An antibody Fv against a Tat pathway signal protein from Brevundimonas

The target is a Tat pathway signal protein from Brevundimonas, and the sequence used here may be only one domain of it.

Target sequence: MDRRQMITGLWASSCLMAAAPAAYAGPKAEGGSSAGGQLRMALTNATVLRRTGRRGVMSVESTLDIADGALFERAKLSQPRLNAAFNEAIQLYASRMLPHAVPDLNAITATLQRATDCVLGRAGAKVLLGTVMVT

The binder is an antibody Fv, a heavy chain (H:) paired with a light chain (L:), with each chain numbered sequentially from its first residue.

Starting design: VH: EVKLLESGGGLVQPGGSLKLSCAASGFTVSKNWMNWVRQAPGKGLEWIGEIQPDRGYTNYTPSLKDKFIISRDNAKNTLYLQMIKVRSEDTALYYCVRGLGNLGIFDSWGQGTLVTVSA VL: QAVVTQESALTTSPGETVTLTCRSSTGAVTNGHFANWVQEKPDHLFTGLIGGAIFRVPGVPARFSGSLIGDKAALTITGAQTEDEAIYFCALDYNQHWVFGGGTKLTVL

Every structure and every verdict on binding below was computed, not measured, so whether any of these designs really binds is unknown.

In the starting model, both chains closed around the target stretch from G36 to L43. Target R40 sat at the center, held by salt bridges to H:E50 and L:D93 and packed against H:W33 and L:F34. On one side, H:Q52 and H:D54 hydrogen-bonded to target Q38, H:R55 formed a salt bridge with target D65, and H:Y57 packed on target G37 and F72 while hydrogen-bonding to E73 and K76. On the other, L:N31, L:F34, L:I54 and L:F55 covered the apolar target residues A42, L43 and M133. The third heavy-chain loop, through H:N102 and H:L103, rested on target E61 and T63.

The first step made the change H:L103→V, in that same loop. Computed binding was essentially unchanged, and the parent sequence stayed as it was. Leucine had packed on target E61; valine still did, and its backbone also hydrogen-bonded to E61. Both are modest apolar side chains, which probably explains why the swap mattered so little.

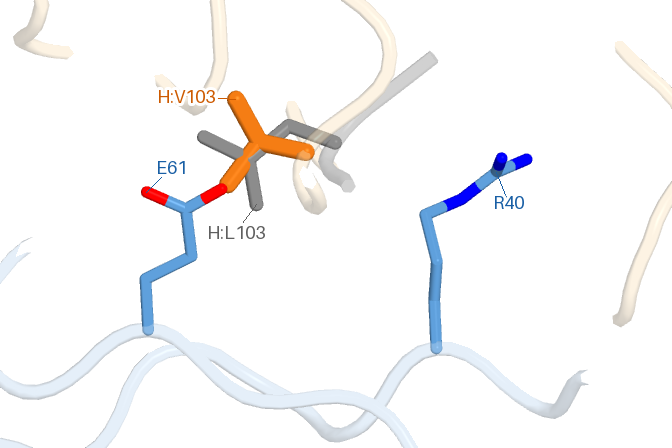
Close-up of H:L103→V with target R40 and E61, showing the old side chain in gray, the new one in orange and the target's residues in blue. Throughout, dashed lines are the polar contacts of just the one model drawn; some don't hold up in repeat predictions, and the text doesn't count them.

Next came L:F34→Y, in the first light-chain loop. It underperformed the parent sequence in silico and was dropped. Phenylalanine had packed on target R40, M41 and A42. Tyrosine kept all of that packing and added side-chain hydrogen bonds to the backbone of M41 and A42, so the contacts alone would not have forecast a loss. One possible reason is that the added hydroxyl is a polar group in a largely apolar spot.

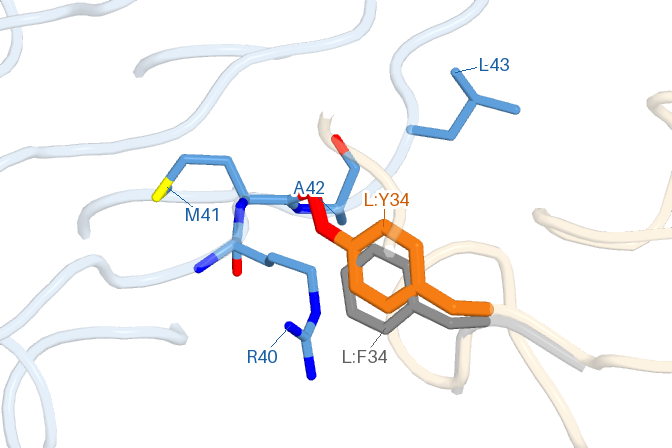
Close-up of L:F34→Y with target R40, M41, A42 and L43.

L:N95→L changed a residue in the third light-chain loop, at the edge of the interface. Predicted affinity was lower, and the change was not kept. The original asparagine made only slight contact with target K76 and Q79. The leucine variant gave no model reliable enough to read contacts from, so the cause remains open.

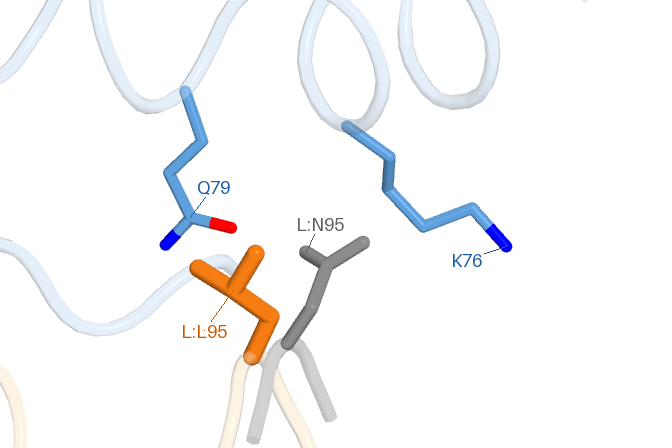
Close-up of L:N95→L with target K76 and Q79.

The following step, L:N31→S, returned to the first light-chain loop. Computed binding went down, and the parent sequence was retained. Asparagine had packed on target A42 and L43 while its side chain hydrogen-bonded to the backbone of L43. Serine preserved the hydrogen bond but lost the packing, probably because it is smaller.

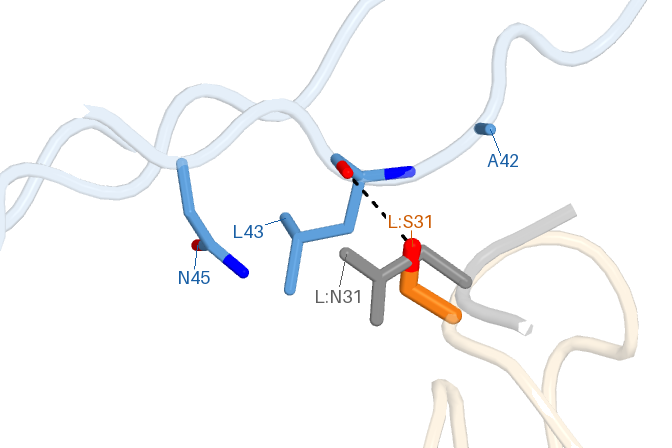
Close-up of L:N31→S with target A42, L43 and N45.

L:N95→R put a long, positively charged side chain at the edge position already tried with leucine. It underperformed by a wide margin in silico and was rejected. Arginine would bring positive charge toward target K76, which is also positive, but without a trustworthy model that clash is only a possibility.

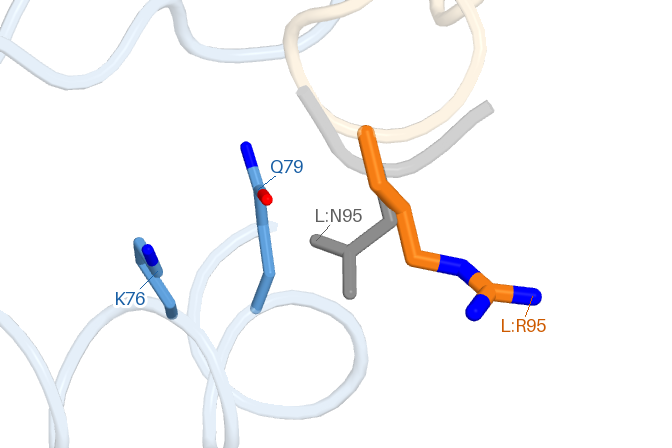
Close-up of L:N95→R with target K76 and Q79.

L:N95→D then tried the opposite charge at the same place. Predicted affinity was again much lower, and the parent sequence did not change. An acid near K76 might have been expected to help, so charge repulsion cannot account for all the results here. No dependable pose emerged, and the few contacts of the original asparagine do not explain why every replacement lost.

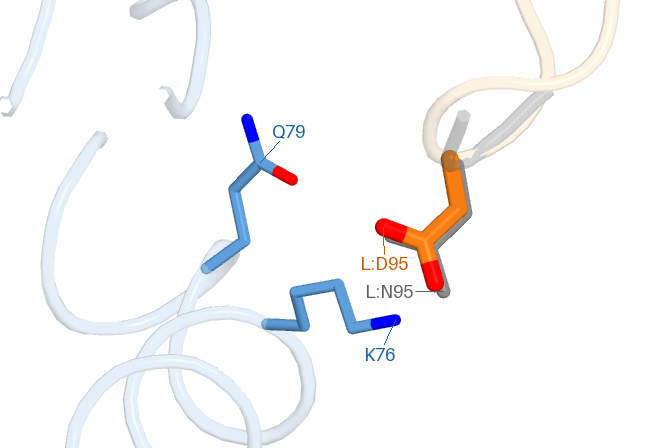
Close-up of L:N95→D, with the variant laid onto the earlier design's pose, and target K76 and Q79.

L:D93→N, in the same light-chain loop, removed one of the two acids facing target R40. Computed binding went up, and the change was carried forward into a new parent sequence. The salt bridge from L:D93 disappeared, leaving asparagine with only a marginal contact to R40. Since H:E50 could still pair with that arginine, a second acid was perhaps unnecessary.

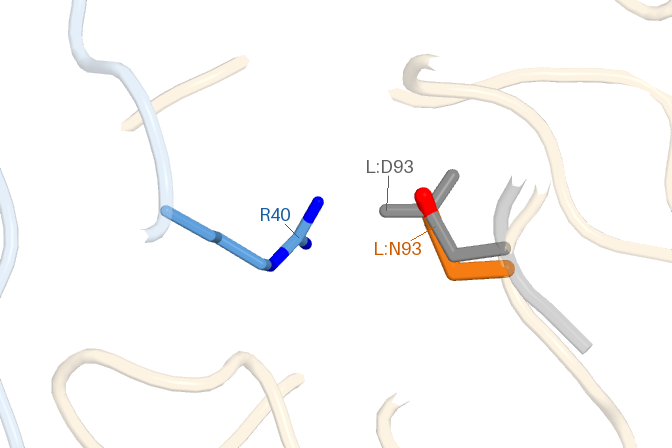
Close-up of L:D93→N with target R40.

With L:N93 in place, H:R55→M altered the second heavy-chain loop. The variant fell far below the parent sequence in silico and was discarded. H:R55 had formed a salt bridge with target D65 and packed on A67. Methionine carries no charge and could not replace that salt bridge, a likely reason for the drop, although its own pose was too uncertain to interpret.

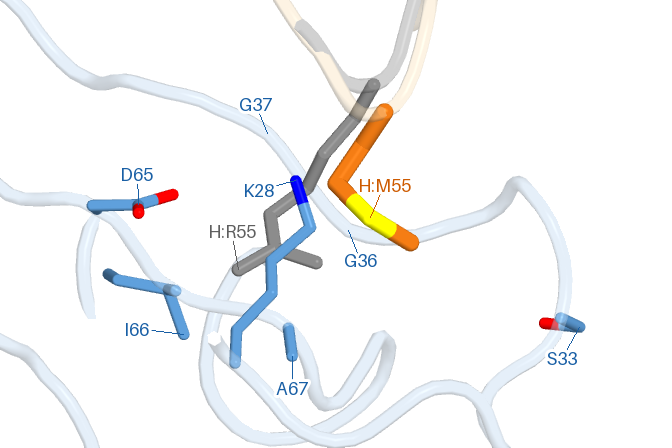
Close-up of H:R55→M with target K28, S33, G36, G37, D65, I66 and A67.

H:L103→Y revisited the position where valine had made no difference. This time predicted affinity was higher, and tyrosine joined L:N93 in the parent sequence. Leucine's side chain had packed only on target E61. Tyrosine packed on R40, L43 and E61, and its side chain hydrogen-bonded to the backbone of M41 and L43. The backbone hydrogen bonds from this position to R40 and E61 were present before and after. A larger aromatic side chain with a polar hydroxyl seems able to use surface that leucine and valine left uncovered.

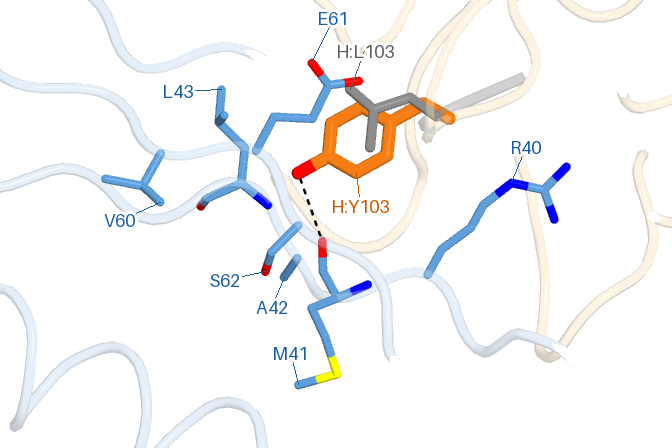
Close-up of H:L103→Y with target R40, M41, A42, L43, V60, E61 and S62.

L:F34→Q replaced the light-chain phenylalanine with a polar, non-aromatic residue. Computed binding dropped sharply, and phenylalanine stayed. Glutamine packed on target R40 but no longer on M41 or A42, and the side-chain hydrogen bonds of H:Y103 to the backbone of M41 and L43 vanished as well. Together with the tyrosine result, this suggests that the site prefers a fully apolar aromatic ring.

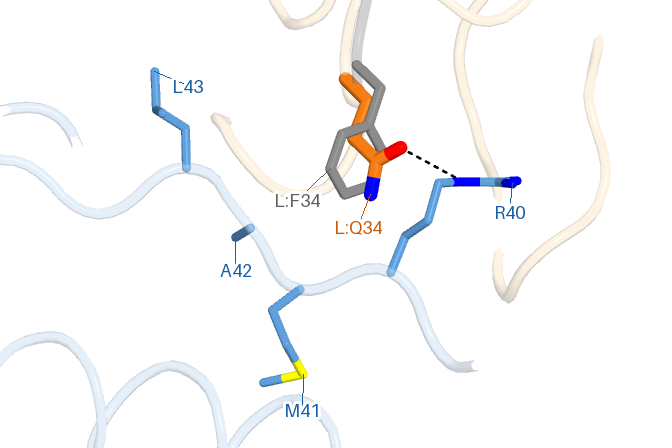
Close-up of L:F34→Q with target R40, M41, A42 and L43.

H:N102→L changed the neighbor of H:Y103. It performed on a par with the parent sequence, which was left alone. Asparagine's side chain had hydrogen-bonded to target T63 and to the backbone of L128. Leucine gave up those bonds but packed on E61, S62 and T63. Elsewhere, H:R55 lost its packing on G36 and A67, and H:Y57 lost its packing on F72. Apolar packing may have offset the missing polar contacts.

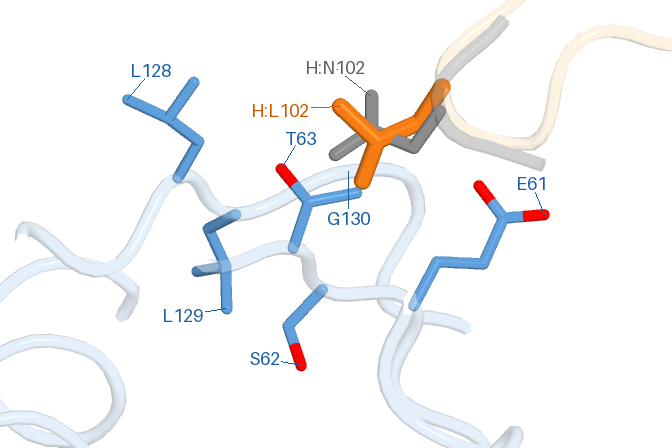
Close-up of H:N102→L with target E61, S62, T63, L128, L129 and G130.

H:Y57→W enlarged an aromatic residue in the second heavy-chain loop. Predicted affinity was lower, and tyrosine was kept. It had packed on target G36, G37 and F72 and hydrogen-bonded to E73 and K76. Tryptophan packed instead on G36, G37, Q38, D65, I66 and A67, losing F72 and both hydrogen bonds, while H:R55 no longer packed on G36 or A67. The bulkier ring probably cost more in displaced contacts than it gained.

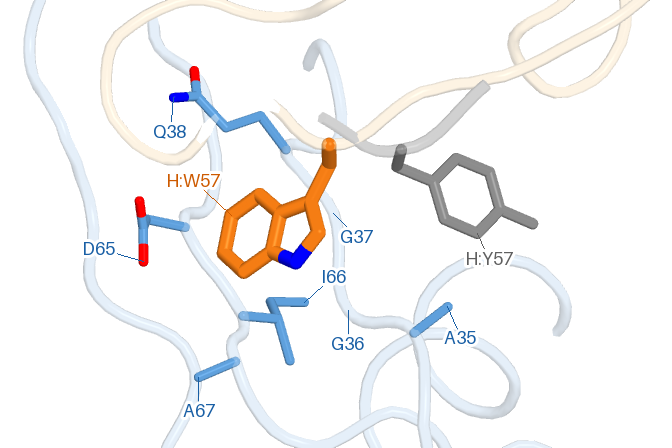
Close-up of H:Y57→W with target A35, G36, G37, Q38, D65, I66 and A67.

H:N102→A trimmed the side chain that leucine had replaced without effect. The variant outperformed the parent sequence in silico, so alanine was carried forward beside L:N93 and H:Y103. Asparagine's contacts with E61, T63 and L128 were lost, leaving a backbone hydrogen bond from H:A102 to target R40. Nearby, the H:Y103 side chain gained a hydrogen bond to the backbone of S62, and L:W98 now packed on R40. Asparagine's own contacts were evidently dispensable in the model, and a small residue may simply suit this spot.

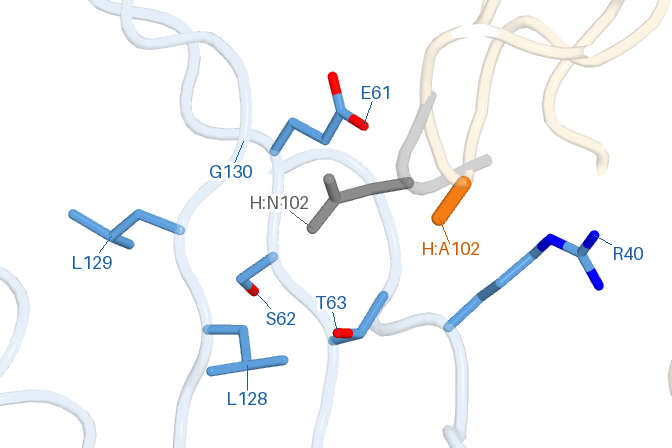
Close-up of H:N102→A with target R40, E61, S62, T63, L128, L129 and G130.

H:G101→D introduced an acid one residue earlier in the loop. Computed binding went down, and glycine remained. Glycine had made only slight contact with target E61; aspartate set a second negative charge close to it. Repulsion between the two is the likely cause, even though L:Q96 gained contacts with L39 and R40.

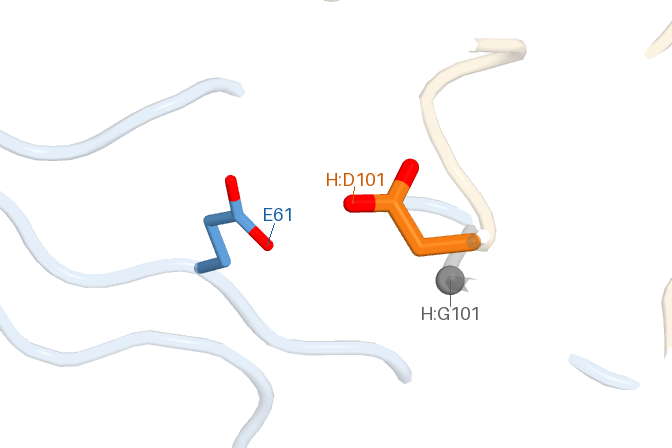
Close-up of H:G101→D with target E61.

The best design overall was therefore the starting sequence with L:D93→N, H:L103→Y and H:N102→A, and its predicted affinity was far higher than that of the start.

Final design: VH: EVKLLESGGGLVQPGGSLKLSCAASGFTVSKNWMNWVRQAPGKGLEWIGEIQPDRGYTNYTPSLKDKFIISRDNAKNTLYLQMIKVRSEDTALYYCVRGLGAYGIFDSWGQGTLVTVSA VL: QAVVTQESALTTSPGETVTLTCRSSTGAVTNGHFANWVQEKPDHLFTGLIGGAIFRVPGVPARFSGSLIGDKAALTITGAQTEDEAIYFCALNYNQHWVFGGGTKLTVL

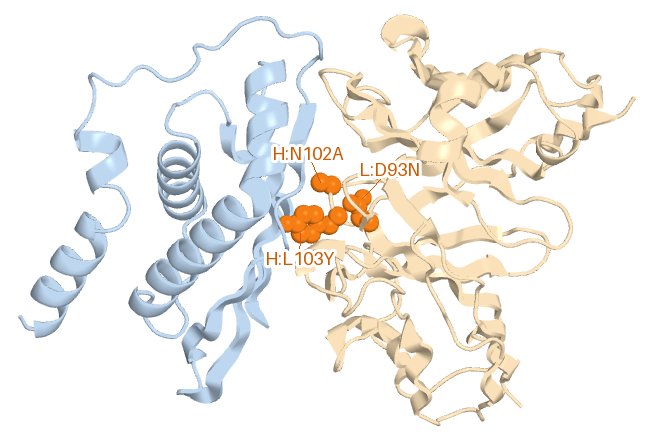
The whole final complex, with the target in pale blue, the binder in pale orange and the side chains that differ from the start as orange spheres.

For this target, the predictions favor a binder built around R40 and the stretch beside it. One acid, H:E50, holds R40 in the final model, with H:W33 and L:F34 packed against it; the asparagine at L:93 did better than a second acid. Position L:34 wants phenylalanine, since both tyrosine and glutamine lost. Position L:31 favors asparagine over the smaller serine, while L:I54 and L:F55, never varied, supply apolar cover for L43 and M133.

On the heavy chain, H:103 rewards a large aromatic residue that can also hydrogen-bond, and H:102 does best with a small one. H:R55 should keep its positive charge opposite D65. H:Y57 is preferred to tryptophan, though its hydrogen bonds to E73 and K76 are absent from the final model, so its packing on G36, G37 and F72 may matter more. What to avoid is added negative charge near E61 and, for reasons still unclear, replacing L:N95 with leucine, arginine or aspartate.